Mutating an antibody Fv against a Hymenobacteraceae toxin

The target is a Hymenobacteraceae toxin, or possibly one domain of it: MPTLKEVEAFLEALHLKLAFQEVHFIYRPEYISAYAELYTWGYPPNELTKIIKELTPENYSEGPIEDTQNIPSKGQLWIFGKKIGPKYKTNSKKKVEYYIKVQIGYENDKIICISFHPSKFAMKYPNLV

The starting antibody pairs a heavy and a light variable domain: VH: QVQLQQSGPEVVKPGASVKMSCKASGYTFTDYAMHWVRQKPGQGLDWIGYINPEDGNTDYDEKFKGKATLTSDTSTSTAYMELSSLRSEDTAVYYCARVLEEGGAWGNFDYWGQGTLVTVSS VL: DIVMTQSPDSLAVSLGERVTMNCKSSQSLNQELLLFKLFAWYQQKPGQSPKLLIYWGSKRASGVPDRFSGSGSGTDFTLTISSVQAEDVAVYYCQQFFDTITFGGGTKLEIK

Modelled complex:
């Protein structure tokens, strides 16, 4: 379990790098409909980038976790949660808890959003006061 | 049943402004953004922009910034569009439109007004 | 901006014939599955407002007959009418909202 300062340090690094690059979103086939829904709510990739830029330690949920897809690891996976609802259909008031998994690559400092989809489970927020 | 009733046709001179209305019924007006679409004579459809009646937020396609101004009045469930500095190429039918209900996507306009013809004649 | 190019500009067919019309997006192929979900077709009969026909890739809007179907491959999208009826005389517009909201130039369907 990372300390609050470690979560803050990751977010500071993430936000600093977002000043110089776009987020690379991974469009996995099983989640294409979720990304399409976010588009319909007014969240194309540049708006999703703003959501990622606005994450705070209160949004932290899980990680860091080693990226086991590669040997050696490409970077650590950090998981955040945030409730998101339609921008253009505001009085629907239905906000959905989103699972947001991000990585800063060890070798290239690329910001990769591996997951951005509705959470399957109630998420834990260790730093929520 | 959702209905969008638009104001009648307008004939105006170049340089004038026009303000048209779209009165909504059959749903909670503040629950959905109101979109506007232009159709020039014999031509296709151009998205103009939207207004969120709850908070007054708007966004416009780039070519309509400074041309179109969207407002609404929640007490009468009416959206308005004002077109300024009119020129002959602004002659068109202007539609208001609302998206499909829950389960539909933003941009899927299933509810349309009957259109307001604006004629700019010199 | 994503440019939507419809073809042909017009068609004239006999009653009962199968009609196919195309819409092509300028968007990159690496996002084609997402683009298909954010794609729609509209019908506009003479003197009427547009009517939503196909959305969410290939879903028919309420009250749209089974003879209408939508499909896509890559950046190419197709509207098919399996057996044209007299009431199908209209202009058909494709629409995308992947980037902003843009419509194709339309395909006019006429009966011979």
């Amino acid at each position: 379990m990372p300390t609050l300062k470690e979560v803050e340090a990751f977010l500071e690094a993430l936000h600093l790098k977002l000043a110089f690059q776009e987020v690379h979103f991974i469009y996995r086939p099983e989640y294409i409909s979720a990304y399409a829904e976010l588009y319909t709510w007014g969240y194309p990739p540049n708006e999703l980038t703003k959501i990622i830029k606005e994450l705070t330690p209160e949004n932290y949920s899980e990680g860091p976790i080693e990226d086991t897809q590669n040997i050696p690891s490409k970077g650590q996976l950090w998981i955040f949660g945030k409730k998101i609802g339609p921008k253009y259909k505001t009085n629907s008031k239905k906000k959905v808890e989103y699972y947001i998994k991000v990585q800063i690559g060890y070798e290239n400092d690329k910001i990769i959003c591996i997951s951005f989809h509705p959470s399957k489970f109630a998420m834990k927020y260790p730093n929520l006061v | 049943q959702v209905q969008l009733q638009q104001s009648g046709p307008e004939v105006v001179k170049p340089g004038a402004s026009v303000k048209m209305s779209c009165k909504a019924s059959g749903y909670t007006f503040t629950d959905y953004a109101m979109h506007w679409v232009r159709q020039k004579p014999g031509q296709g459809l151009d998205w103009i922009g939207y207004i969120n009646p709850e908070d007054g937020n708007t966004d416009y396609d780039e070519k309509f910034k400074g041309k179109a101004t969207l407002t609404s009045d929640t007490s009468t469930s009416t959206a308005y569009m004002e077109l300024s500095s009119l020129r002959s190429e602004d002659t068109a039918v202007y539609y208001c439109a609302r998206v499909l209900e829950e389960g539909g996507a933003w941009g899927n306009f299933d509810y349309w007004g009957q259109g307001t013809l604006v004629t700019v004649s010199s | 901006d994503i440019v939507m190019t419809q073809s042909p500009d017009s068609l004239a067919v006999s009653l009962g014939e199968r009609v196919t019309m195309n819409c092509k997006s300028s968007q990159s192929l690496n996002q084609e599955l997402l683009l298909f979900k954010l794609f729609a077709w509209y019908q506009q009969k003479p003197g009427q407002s547009p009517k939503l026909l196909i959305y969410w890739g290939s879903k028919r809007a309420s009250g749209v007959p089974d003879r209408f179907s939508g499909s896509g491959s890559g950046t190419d999208f197709t509207l098919t009418i399996s057996s044209v009826q007299a009431e199908d005389v209209a202009v058909y517009y494709c629409q995308q909202f992947f980037d902003t909201i843009t419509f194709g130039g339309g395909t006019k369907l006429e009966i011979k």

Antibody residues carry the prefix H: or L:, and target residues have none. Numbering runs sequentially along each chain. Every structure and binding outcome here is computed rather than measured.

The site combines a helical stretch around Ile32 to Trp41 with a loop containing Tyr88, Lys89 and Thr90. The light chain covers the helix with a mostly hydrophobic surface. At the loop, H:Ala33 meets Tyr88, H:Tyr32 lies against Lys89, and H:Glu54 hydrogen bonds to Thr90. Each mutant is compared with the parent sequence, meaning the best design so far.

Combining H:E54D with H:A105G gives a loss in predicted affinity. In the parent, H:Glu54 in CDR-H2 bonds to Thr90, and H:Ala105 in CDR-H3 grazes Thr40. Glycine may loosen CDR-H3, but the mutant cannot be placed reliably, so its contacts offer no explanation. The parent is kept.

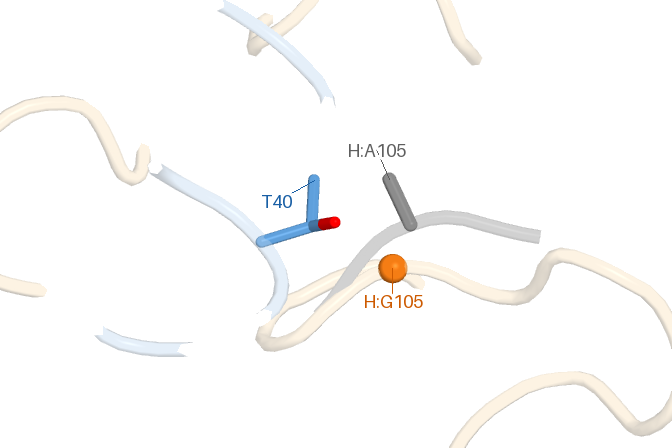
H:A105G is overlaid on the parent's pose near Thr40, with the old side chain in gray, the new residue in orange and the target in blue. Throughout, dashed lines are the polar contacts of just the one model drawn; the text goes by what most predictions agree on, which may be fewer bonds.

After H:E54D and H:A105Y, the antibody is predicted to bind tighter. The pose shifts, and H:Tyr105 makes a backbone-to-backbone hydrogen bond with Thr40 while resting against Trp41, Gly42 and Tyr88. H:Asp54 bonds to the Thr90 backbone and H:Asp31 gains a salt bridge to Lys89, although the light chain gives up some packing. The previous mutant also carries H:E54D, so the difference between them lies at H:105. This becomes the parent sequence.

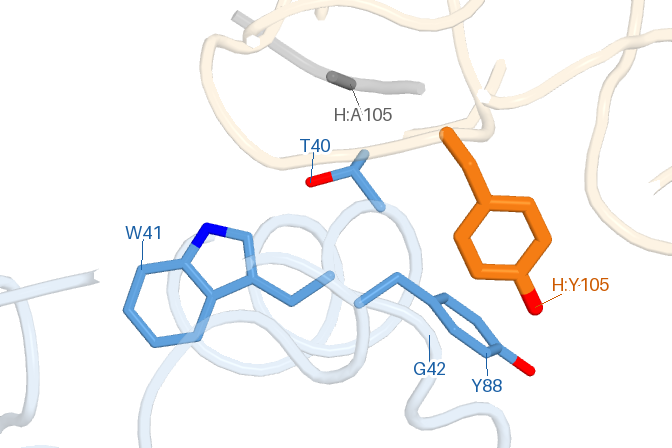
H:A105Y is shown with Thr40, Trp41, Gly42 and Tyr88, the old antibody overlaid on the new pose.

Next to the parent sequence, the H:A33F and H:D55L mutant is predicted to bind worse. H:Phe33 in CDR-H1 reaches Tyr88, which the alanine no longer touches steadily, and H:Leu55 adds Thr90 to the aspartate's contact with Tyr88. These added contacts do not explain the loss, and the parent stays.

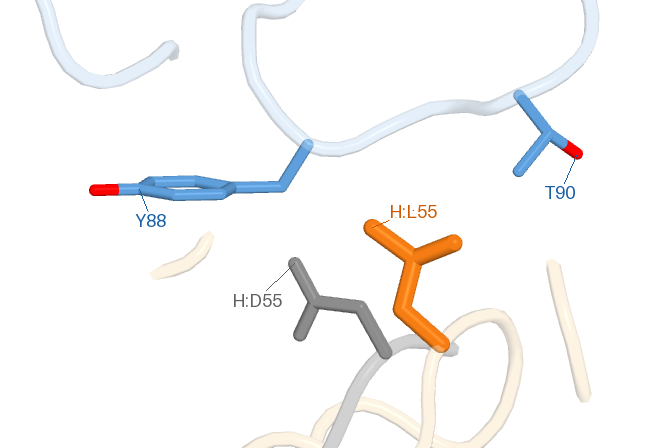
H:D55L is shown beside Tyr88 and Thr90.

Carrying H:T30I and H:Y105A, the modelled complex appears far less stable than the parent's, and no reliable pose emerges. H:Thr30 only grazes Lys89, whereas H:Tyr105 spans the helix and Tyr88. Cutting that bridge back to a methyl group seems the likelier cause, though the pair does not isolate it. Both mutations are dropped.

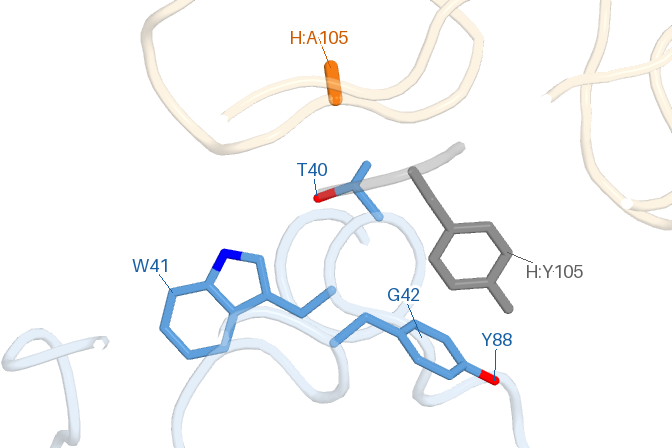
H:Y105A is overlaid on the parent's pose with Thr40, Trp41, Gly42 and Tyr88.

Pairing H:D55L with H:Y105V gives a gain in predicted affinity. H:Val105 gives up Trp41 and Gly42 but keeps the Thr40 backbone bond and the Tyr88 contact, so a ring seems unnecessary here. H:Leu55 offers Tyr88 and Thr90 a nonpolar surface, while H:Glu102 reaches Lys94 and L:Phe97 returns to Thr40. Both mutations are carried forward, with neither credited alone.

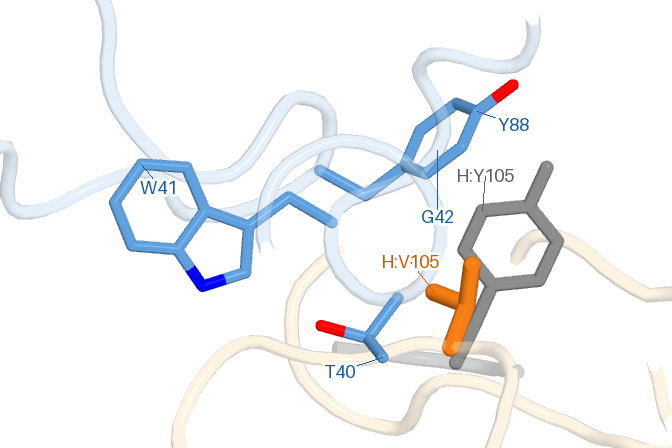
H:Y105V is shown with Thr40, Trp41, Gly42 and Tyr88.

After H:A33F and H:E102Y, the antibody is expected to bind tighter. Where the CDR-H3 glutamate meets only Lys94, H:Tyr102 lies against Pro86, Lys89, Lys93 and Lys94. It also hydrogen bonds to the Lys93 backbone and, through its own backbone, to Trp41. An aromatic ring plausibly suits the proline and the long hydrocarbon stems of the lysines. H:Phe33 adds contact with Tyr88, and H:Glu101 no longer sits close to the like-charged Glu37. Both mutations join the parent sequence, though H:A33F also appears in an earlier losing pair and its own value is uncertain.

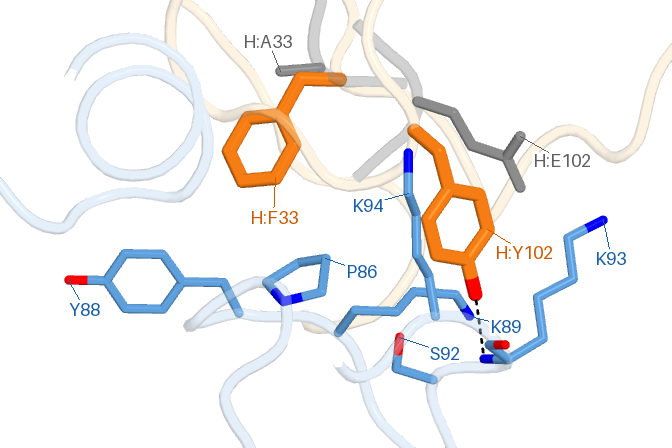
H:E102Y and H:A33F are shown with Pro86, Tyr88, Lys89, Lys93 and Lys94.

Compared with the parent sequence, the H:N57D and L:L33S mutant is predicted to bind about equally well. Either residue at H:57 only skims Tyr88. In CDR-L1, L:Leu33 rests on Pro29 and Ile32, while serine hardly reaches Ile32, which suggests that this packing is dispensable. The parent is unchanged.

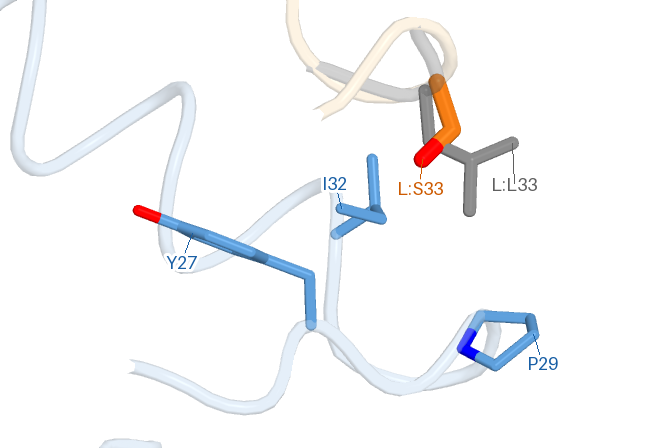
L:L33S is shown near Tyr27, Pro29 and Ile32.

With L:L33M and L:L34V, the modelled complex appears about as stable as the parent's. Neither new residue holds a steady contact, even though the original L:Leu34 nestles among Tyr27, Ile32, Tyr35, Ala36 and Tyr39. Instead, L:Glu32 hydrogen bonds to Tyr27 and touches Pro45, so CDR-L1 may compensate by rearranging. Neither mutation is kept.

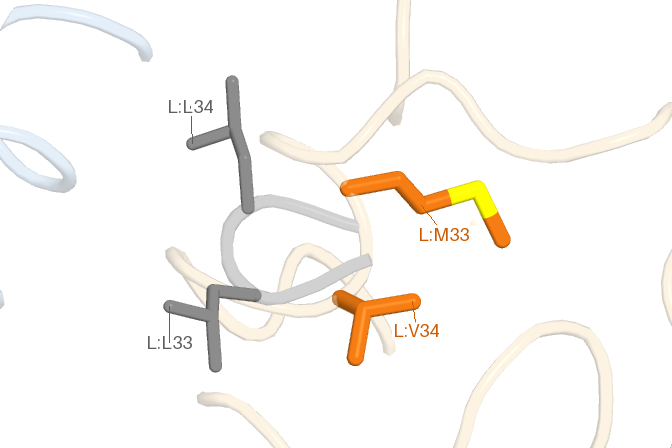
L:L34V and L:L33M are shown with the old antibody overlaid on the new pose and no target residue near enough to draw.

H:D31Y together with L:F97W lowers predicted affinity. H:Asp31 forms a salt bridge with Lys89, which the tyrosine merely brushes, and the bonds from H:Asp54 and H:Tyr102 to the target's backbone also disappear. In CDR-L3, L:Trp97 meets Thr40 as the phenylalanine does. The weakened polar network at the loop is a plausible cause, and the parent stays.

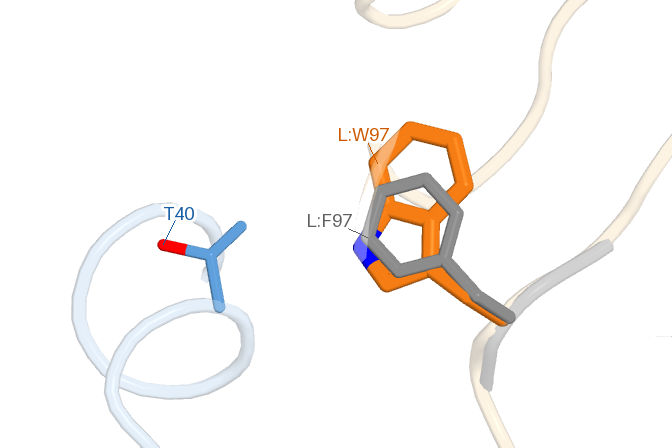
L:F97W is shown beside Thr40.

After H:D54K and L:F97L, the antibody is predicted to bind far more loosely. In this parent, H:Asp54 pairs with the charge of Lys89 and hydrogen bonds to both the side chain and backbone of Thr90. Lysine keeps only packing against Thr90 and brings a positive charge to a lysine-rich loop, which probably repels it. The H:Asp31 salt bridge and the H:Asn52 bond to the Tyr88 backbone go too. L:Leu97 trades contact with Thr40 for a bond from its backbone to Tyr39. The pair is discarded.

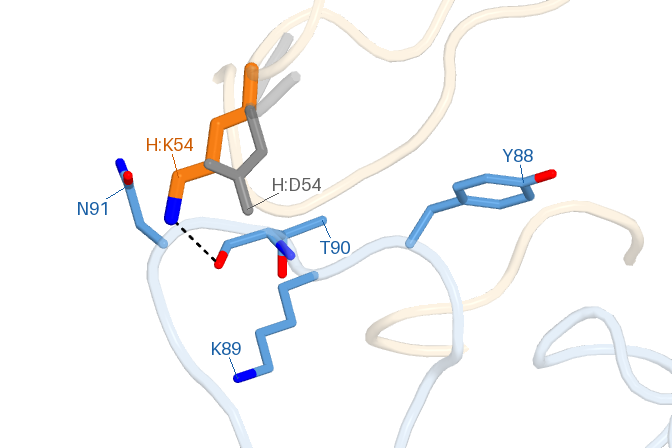
H:D54K is shown with Tyr88, Lys89, Thr90 and Asn91.

Next to the parent sequence, the H:T30I and H:G104N mutant is expected to bind worse. H:30 stays at the fringe of Lys89. H:Asn104 hydrogen bonds to Thr40, Trp41 and Lys94, where glycine makes little contact, but H:Asn52 and H:Asp54 lose their bonds to Tyr88 and Thr90. New bonds in CDR-H3 may thus come at the expense of more useful ones in CDR-H2. The parent is retained.

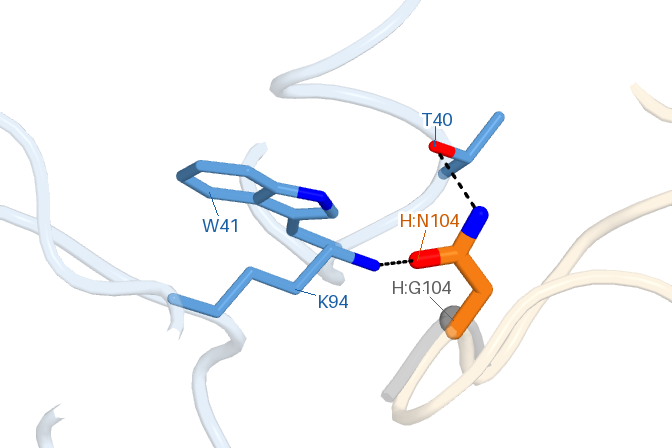
H:G104N is shown with Thr40, Trp41 and Lys94.

Carrying H:Y102F and L:F98I, the computed complex appears less stable than the parent's. Without the hydroxyl, H:Phe102 keeps Trp41, Pro86 and Lys94 but loses the Lys93 backbone bond and the packing against Lys89 and Lys93. L:Ile98 scarcely reaches Tyr39, on which the phenylalanine ring rests. Either loss could matter, and neither mutation is adopted.

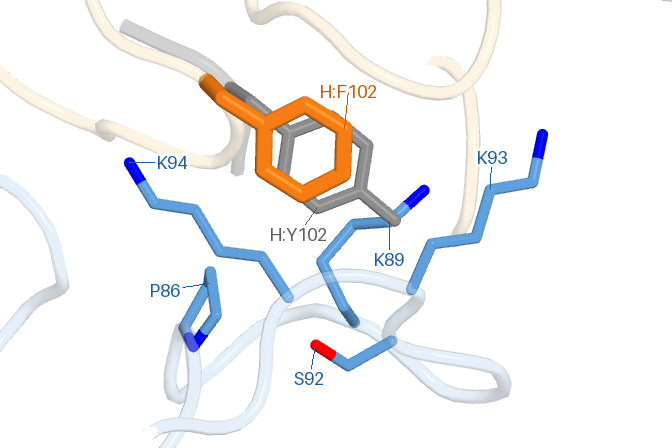
H:Y102F is shown with Pro86, Lys89, Ser92, Lys93 and Lys94.

The H:D54T and L:L34I mutant shows a large loss in predicted affinity. Threonine makes neither the Lys89 salt bridge nor the Thr90 hydrogen bonds, and L:Ile34 has no steady hold on the helix. Since the earlier mutant with L:Val34 loses the same packing at no apparent cost, H:54 is the stronger suspect. The parent stays.

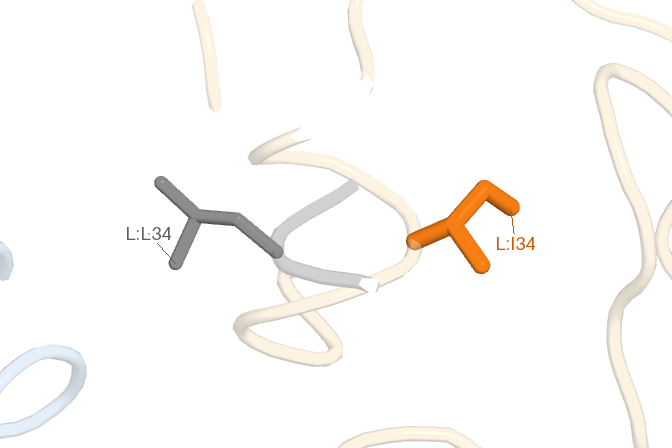
L:L34I is shown with the old antibody overlaid on the new pose and no target residue within drawing range.

After H:Y102G and H:W106Q, the antibody is expected to bind far more loosely. Glycine removes the ring that lies among the loop's lysines, and glutamine replaces a tryptophan whose backbone bonds to that of Thr40. CDR-H3 may lose both contact surface and shape, but the pose is too uncertain to confirm this. Both mutations are dropped.

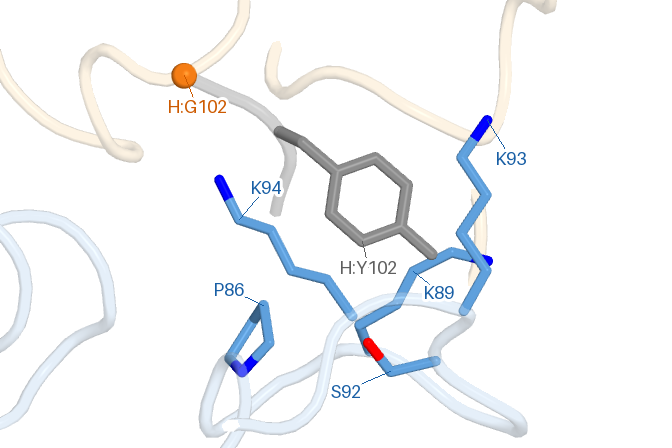
H:Y102G is overlaid on the parent's pose with Pro86, Lys89, Ser92, Lys93 and Lys94.

Set against the parent sequence, the H:L55D and H:W106A mutant is predicted to bind far worse. H:Asp55 lacks the leucine's hold on Tyr88 and Thr90, and H:Ala106 loses the backbone bond with Thr40. Alanine could in principle make that bond, so the tryptophan side chain may help position the backbone, although its effect is never isolated. The parent is kept.

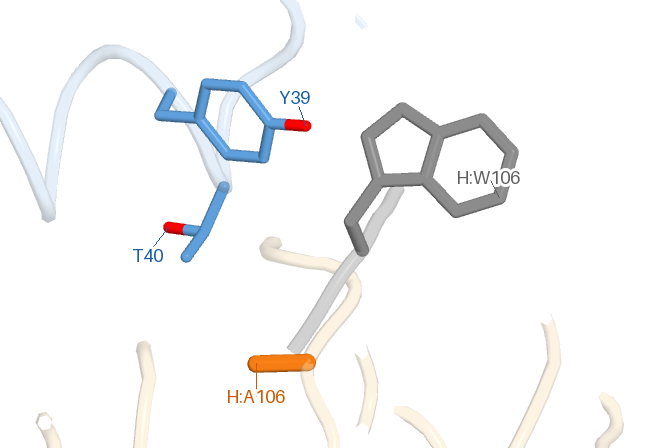
H:W106A is shown near Tyr39 and Thr40.

The best design overall carries H:A33F, H:E54D, H:D55L, H:E102Y and H:A105V. It is predicted to bind far better than the starting antibody, with a confidently modelled interface. Its sequence is: VH: QVQLQQSGPEVVKPGASVKMSCKASGYTFTDYFMHWVRQKPGQGLDWIGYINPDLGNTDYDEKFKGKATLTSDTSTSTAYMELSSLRSEDTAVYYCARVLEYGGVWGNFDYWGQGTLVTVSS VL: DIVMTQSPDSLAVSLGERVTMNCKSSQSLNQELLLFKLFAWYQQKPGQSPKLLIYWGSKRASGVPDRFSGSGSGTDFTLTISSVQAEDVAVYYCQQFFDTITFGGGTKLEIK

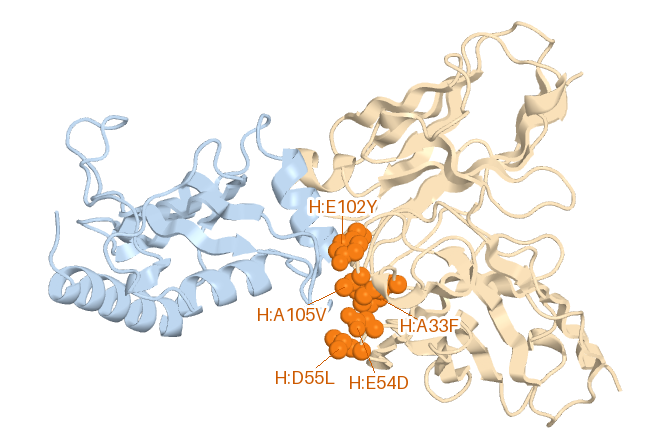
The final complex is shown with the target in pale blue, the antibody in pale orange and the side chains that differ from the start as orange spheres.

The predictions favor a heavy chain that grips the loop from Pro86 to Lys94 while anchoring its backbone at Thr40. That means aspartates at H:31 and H:54 facing Lys89, hydrogen bonds from H:Asn52 and H:Asp54 to Tyr88 and Thr90, and tyrosine at H:102 among the lysines. Around Tyr88, they favor the nonpolar combination of H:Phe33, H:Leu55 and H:Val105, with tryptophan retained at H:106. The light chain covers the helix, where L:33 and L:34 tolerate some change and phenylalanines at L:97 and L:98 remain the safer choice.

Because the mutations come in pairs, the warnings are inferences. The predictions argue against lysine or threonine at H:54, very small residues at H:102, H:105 or H:106, and any new contact that costs the existing hydrogen bonds to the target's loop.